Student: The target is an Arc family DNA-binding protein from Stenotrophomonas: MAKKTETRPATASINPFGLRMQPELRERLEASAALSGRSLNAEIVQRLEASFGHNKRTAFELLRRTIEVVTSTEASLQRMRSDIESYQSGDKAPLAWLTAPGQPQEDKKVLDAARQVLDLIEKDLVKARSFVPVLIEATKSGGPVPEEIYSFLAQA

The starting design is a 68-residue minibinder: MSIKELMEVLEENPEFKDLSSKEKRKVLRKLFRMLRKNIKDNPRLYKIYSKLFKEFDEMMEEEEEEEE

Co-folded model of the target and the binder:
Amino acid sequence: MAKKTETRPATASINPFGLRMQPELRERLEASAALSGRSLNAEIVQRLEASFGHNKRTAFELLRRTIEVVTSTEASLQRMRSDIESYQSGDKAPLAWLTAPGQPQEDKKVLDAARQVLDLIEKDLVKARSFVPVLIEATKSGGPVPEEIYSFLAQA
Amino acid sequence: MSIKELMEVLEENPEFKDLSSKEKRKVLRKLFRMLRKNIKDNPRLYKIYSKLFKEFDEMMEEEEEEEE
Repeated sequence: MAKKTETRPATASINPFGLRMQPELRERLEASAALSGRSLNAEIVQRLEASFGHNKRTAFELLRRTIEVVTSTEASLQRMRSDIESYQSGDKAPLAWLTAPGQPQEDKKVLDAARQVLDLIEKDLVKARSFVPVLIEATKSGGPVPEEIYSFLAQA
Repeated sequence: MSIKELMEVLEENPEFKDLSSKEKRKVLRKLFRMLRKNIKDNPRLYKIYSKLFKEFDEMMEEEEEEEE
């Protein structure tokens, strides 16, 4: 028996089911419902419905930010590596603001350390790139965005 | 990344590991000056690494106080 997606009926016509929640959460929902002038049921339903829309918007925003971070990081890495490469081949102008004239051994130590840190930044870039397919899927489905992605981008 | 992760990477290099504390701070100050310049010129990266810069500043202040 094929059935069309139901139109959105009033909740009073739908069979109820039990939902257990901690008393503290119930109190917060009751307080919020009172402030907004809605029944407890309406408050909960609105929050659940909004969660799917919120997740899609959030995932899209995180996707946009992730793409910007990936693109910007790639550009910064390429520039920094090119500047170091130029220094080592004799063109010190790109890093003249950083290096001290007459102290080539100190400059070498700084640039060697910079290469190591650029490798660490590349690791972050690979990780950020791996979030893109996950965020695309969450943007389509409204499913939750993994906490790892929030943690990574919240540091921005 | 955190300041701890960055220091672990740098300490794997014997040329950095064997430096005195004063020499390590000098290298780190110049390294972070380079990183800040490149990230400030790219504001999209700033928030990702701003915690790292804060941790670095706190570490450098603490070490300078210990020298007194």

What is the site like?

Tutor: It is mostly helical, with hydrophobic target residues such as Met80, Trp97 and Val117, and charged ones such as Arg65, Asp107 and Lys109. All structures and binding effects here are computed, not measured.

Student: What does p.Leu35Arg do in the binder's helix 3?

Tutor: The starting design has no reliable pose, so Leu35's partners are unknown. The substitution is predicted to be harmful, with no contacts to explain why.

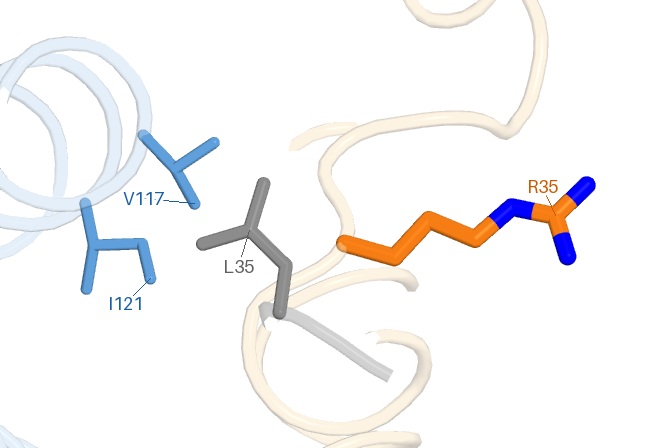
Substitution p.Leu35Arg near target Val117 and Ile121, with the old side chain gray, the new one orange and target residues blue. Only one of the repeated predictions is pictured each time, with dashes for its possible hydrogen bonds; the text follows the consensus of the predictions, so the two can differ.

Student: And p.Met1Phe, p.Leu6Tyr, p.Arg44Glu and p.Tyr49Lys together?

Tutor: They span the N-terminus and helices 1 and 4, and are predicted to weaken binding. Placement stays uncertain, and none can be blamed individually.

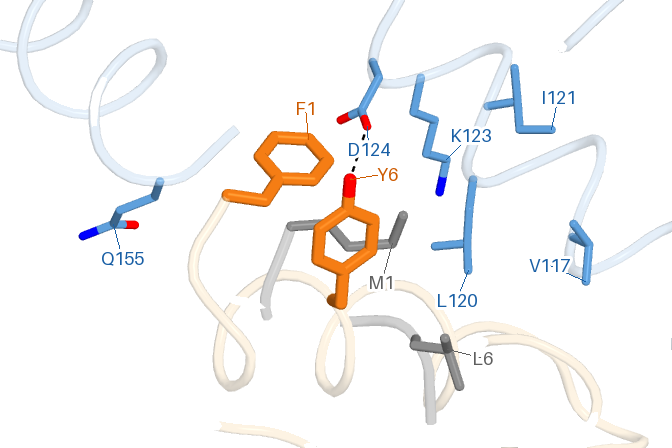
Substitutions p.Met1Phe and p.Leu6Tyr near target Val117, Leu120 and Ile121.

Student: What about p.Leu10Phe in helix 1?

Tutor: It is predicted to be harmful, again without a pose to interpret.

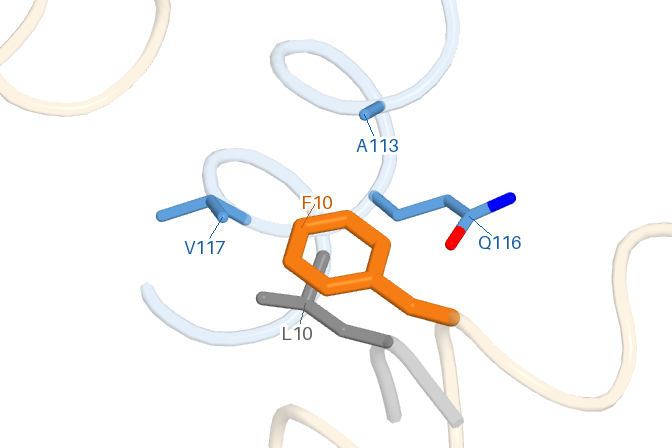
Substitution p.Leu10Phe near target Ala113, Gln116 and Val117.

Student: And p.Leu19Val, in a loop?

Tutor: This is predicted to strengthen binding greatly, and becomes the parent sequence that further variants build on. A credible pose appears, with Val19 against target Lys109, though that contact hardly explains so large a gain.

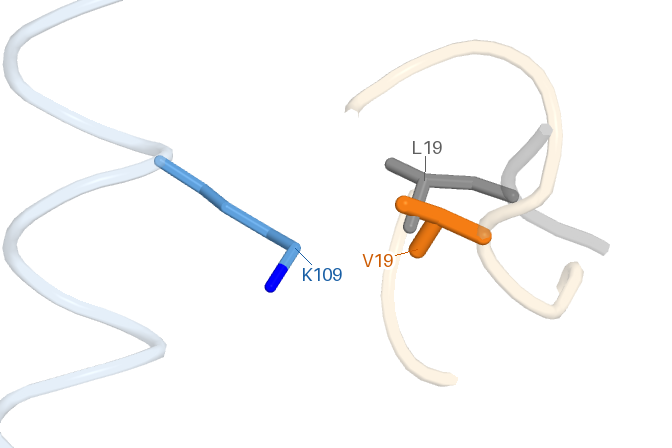
Substitution p.Leu19Val beside target Lys109.

Student: How about p.Met34Phe in helix 3?

Tutor: Met34 rests against target Trp97 and Ala114. Replacing it is predicted to be harmful. The ring additionally reaches target Met80, Ile84 and Leu98, but binder Lys37 loses its salt bridge to target Asp83, so the bulk may unsettle its neighbors.

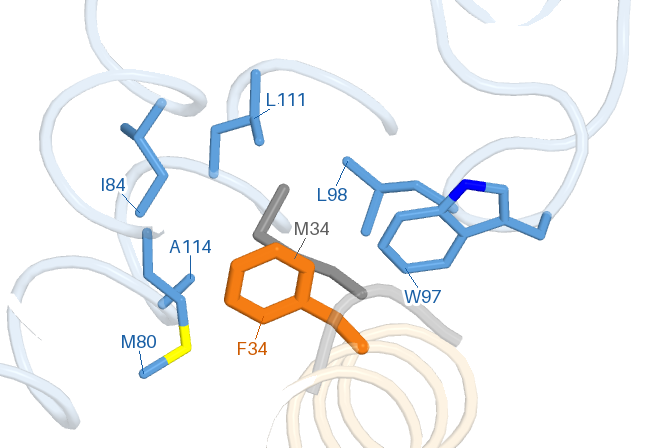
Substitution p.Met34Phe among target Met80, Ile84, Trp97 and Leu98.

Student: What if p.Glu12Asp, p.Glu23Met, p.Leu31Met and p.Lys51Tyr come together?

Tutor: Glu12 grazes target Gln116, Glu23 pairs with target Lys109, Leu31 covers target Ala113, Ala114 and Val117, and Lys51 has no regular partner. The variant is predicted to be very harmful, and its pose becomes unreliable. Losing the salt bridge or leucine's fit could be responsible.

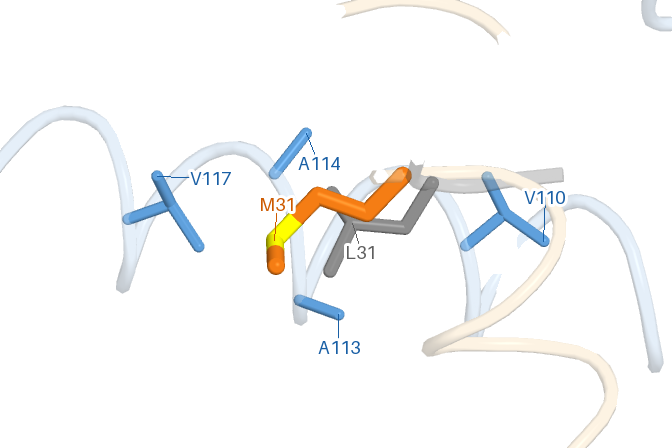
Substitution p.Leu31Met, laid onto the earlier design's pose, near target Ala113, Ala114 and Val117.

Student: And p.Asn38Met in helix 3?

Tutor: Asn38 hydrogen-bonds with target Ser76, Arg79 and Asp83. The substitution is predicted to be helpful and is kept. Methionine lies against target Ser76, Leu77, Met80, Leu118 and Ile121, probably repaying lost polar bonds with hydrophobic burial in this background.

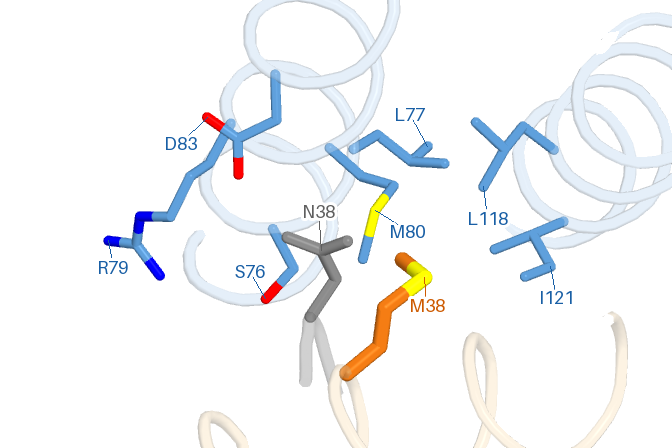
Substitution p.Asn38Met among target Ser76, Leu77, Met80 and Ile121.

Student: What about p.Lys30Phe, p.Arg33Ile, p.Met34Asn and p.Ile48Val?

Tutor: Lys30 touches target Leu98 and Val110, Arg33 and Met34 both meet target Trp97, and Ile48 touches target Val69 and Phe152. Binding is predicted to weaken sharply, and no dependable pose remains. Polar asparagine in a hydrophobic pocket is one possible cause.

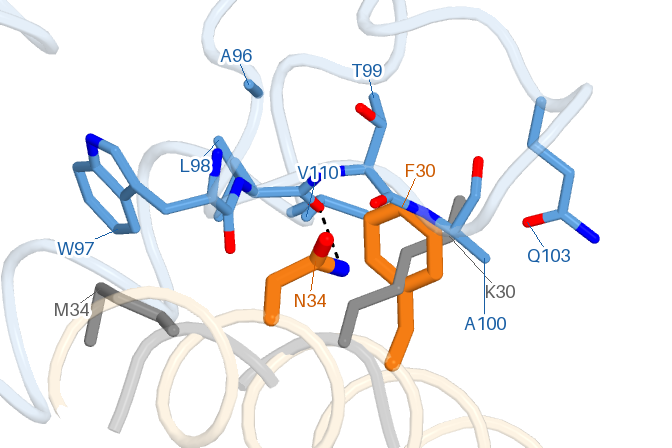
Substitutions p.Met34Asn and p.Lys30Phe near target Trp97, Leu98 and Val110.

Student: And p.Leu10Val with p.Lys47Arg?

Tutor: Leu10 touches target Ala113, while Lys47 in helix 4 brushes target Ala154 and Gln155. The pair is predicted to strengthen binding and joins the parent sequence. Val10 has no stable contact and Arg47 sits near the like-charged target Arg65, so the benefit may be indirect: binder Glu5 gains a salt bridge to target Lys123.

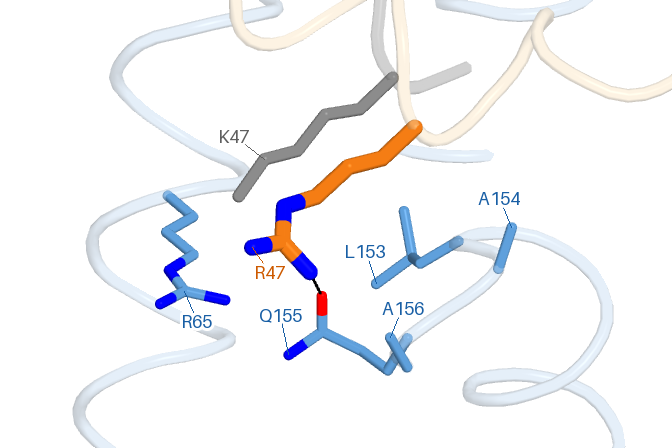
Substitution p.Lys47Arg near target Arg65, Ala154 and Gln155.

Student: What does the reversal p.Val19Leu do?

Tutor: Val19 now only skims target Lys109. Restoring leucine is predicted to be harmful. It contacts that lysine more fully, but the binder's Glu5 salt bridge disappears, which may outweigh this.

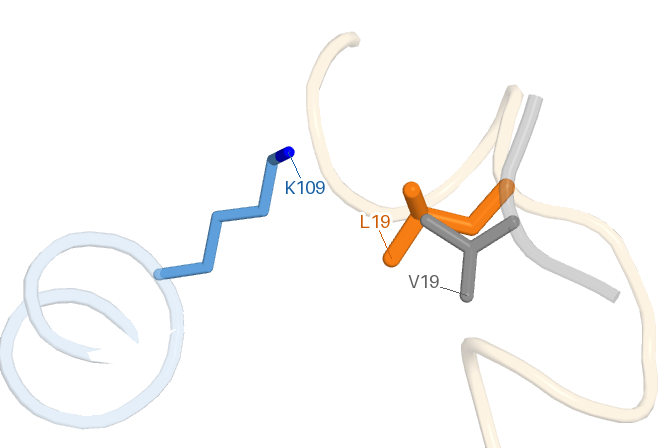
Substitution p.Val19Leu beside target Lys109.

Student: And p.Met34Phe on this parent sequence?

Tutor: Met34 now nestles among target Met80, Trp97, Ala114, Val117 and Leu118. The change is predicted to weaken binding greatly. Phenylalanine gains target Ile84 but loses Met80, Val117 and Leu118, suggesting the rigid ring fits poorly here.

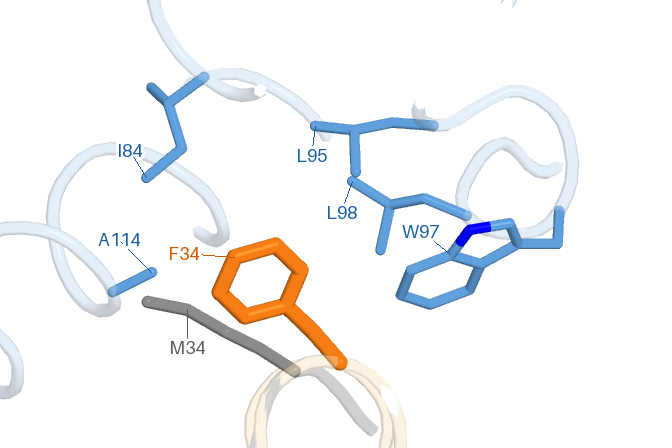
Substitution p.Met34Phe near target Ile84, Trp97 and Ala114, with the old binder laid onto the new pose.

Student: How about p.Ile48Leu in helix 4?

Tutor: Ile48 leans on target Leu153. The swap is predicted to be harmless but brings no gain, so it is not kept. Leucine lightly meets target Phe152, Leu153 and Gln155; similar hydrophobicity may suffice.

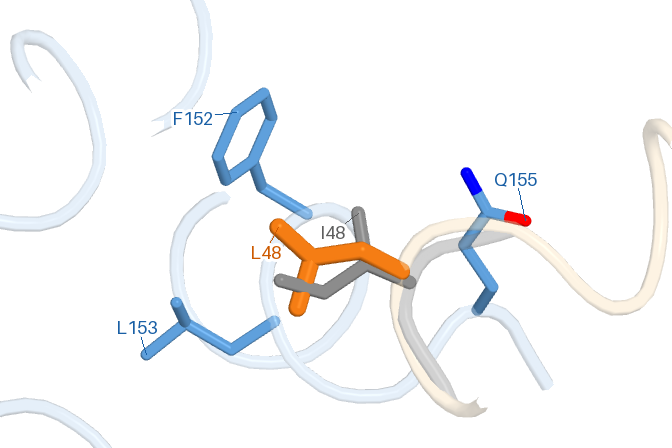
Substitution p.Ile48Leu near target Phe152, Leu153 and Gln155.

Student: What about p.Met34Phe with p.Met38Asn?

Tutor: Both methionines touch target Met80, with Met34 also on target Trp97 and Met38 on target Leu77 and Ile121. The pair is predicted to be very harmful. The binder shifts, with Phe34 on target Ile84 and Ala114, and Asn38 on target Arg79 and Met80. Reduced hydrophobic packing is a plausible cause.

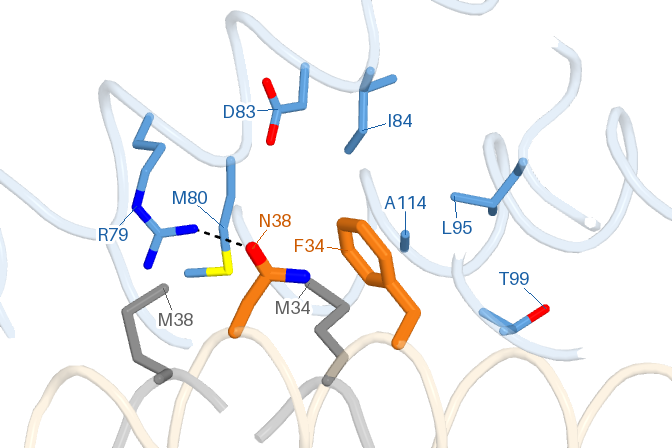
Substitutions p.Met34Phe and p.Met38Asn near target Arg79, Met80, Ile84 and Ala114.

Student: And p.Asn42Ser, in the loop before helix 4?

Tutor: Asn42 hydrogen-bonds to target Ser72, Thr73 and Ser76. Predicted binding is about unchanged, and the parent sequence stays. Serine still bonds to target Ser72 and Thr73, apparently doing the same job.

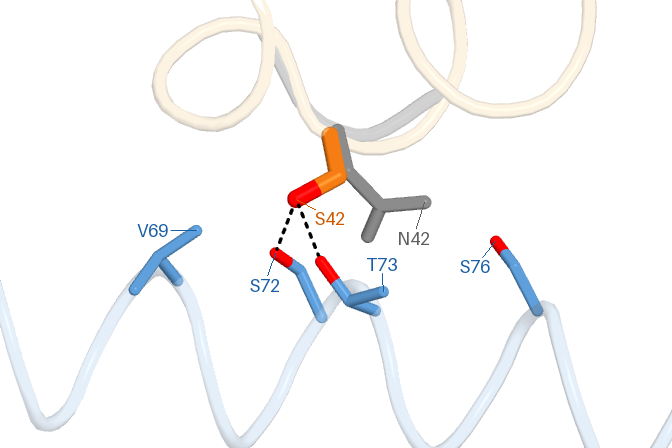
Substitution p.Asn42Ser near target Ser72, Thr73 and Ser76.

Student: What if p.Val19Leu, p.Met34Phe, p.Met38Asn and p.Arg44Glu come together?

Tutor: Val19 skims target Lys109, and the methionines share target Met80. Arg44 pairs with target Glu68 but lies near target Arg64 and Arg65. The combination is predicted to be helpful and is carried forward. Glu44 forms a salt bridge with target Arg65, and Phe34 settles among target Met80, Ile84, Leu95, Trp97, Leu98 and Ala114. Asn38 bonds to target Ser76 and Arg79, while Leu19 meets target Lys109. Since the other substitutions fare badly in earlier variants, relieving repulsion at position 44 may let the ring seat, but no variant isolates that.

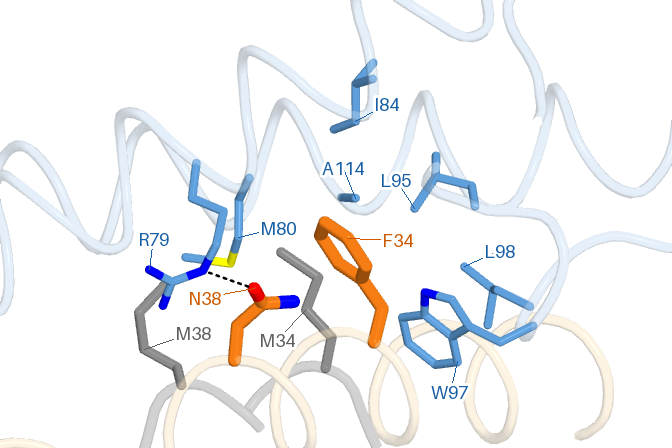
Substitutions p.Met34Phe and p.Met38Asn among target Arg79, Met80, Leu95 and Trp97.

Student: And p.Lys30Ala in helix 3?

Tutor: Lys30 lies along target Leu98 and Val110, bonds to that leucine's backbone and forms a salt bridge with target Asp107. Shortening it is predicted to weaken binding greatly. Alanine retains only target Val110, and binder Lys26 and Arg33 lose polar bonds too, so length and charge probably both matter.

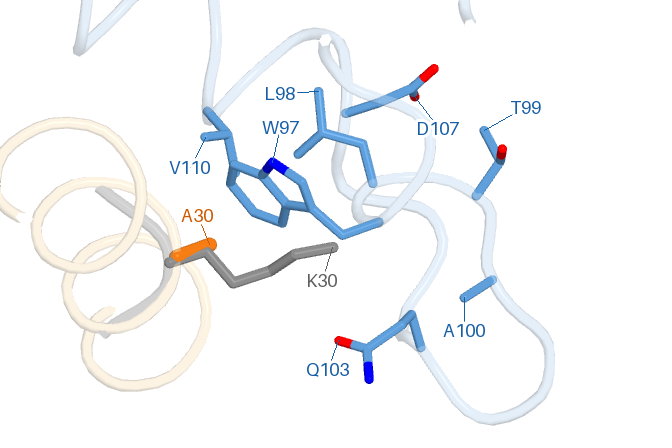
Substitution p.Lys30Ala near target Leu98, Asp107 and Val110.

Student: Which design comes out best overall?

Tutor: The parent sequence of that last variant, which is predicted to bind far more strongly than the start. Its net changes are p.Leu10Val, p.Met34Phe, p.Arg44Glu and p.Lys47Arg: MSIKELMEVVEENPEFKDLSSKEKRKVLRKLFRFLRKNIKDNPELYRIYSKLFKEFDEMMEEEEEEEE

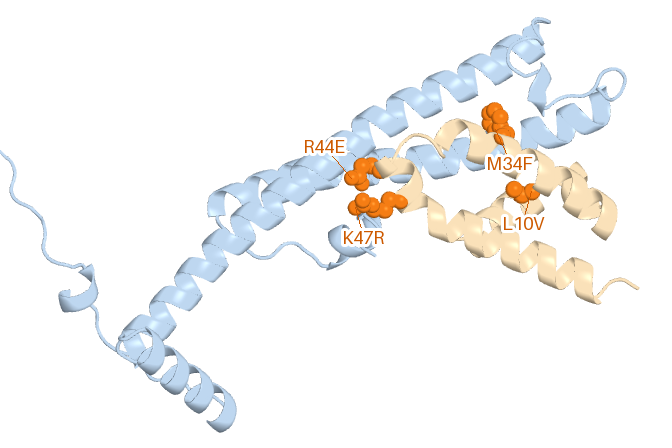
The final complex, with the target pale blue, the binder pale orange and side chains that differ from the start as orange spheres.

Student: So what does this target want from a binder?

Tutor: The predictions favor a hydrophobic face on helix 3, with Leu31 and Leu35 on target Val117 and a large nonpolar residue at 34 beside target Trp97. Phenylalanine there is favored only alongside Leu19, Asn38 and Glu44; in the other backgrounds compared, methionine does better at 34 and 38.

Around that core, they favor Lys30 reaching target Asp107, probably an acid at 44 facing target Arg65, a small hydrogen-bonding residue at 42 and an aliphatic one at 48. They argue against trimming Lys30, putting arginine at 35, or adding bulk at the expense of neighboring contacts.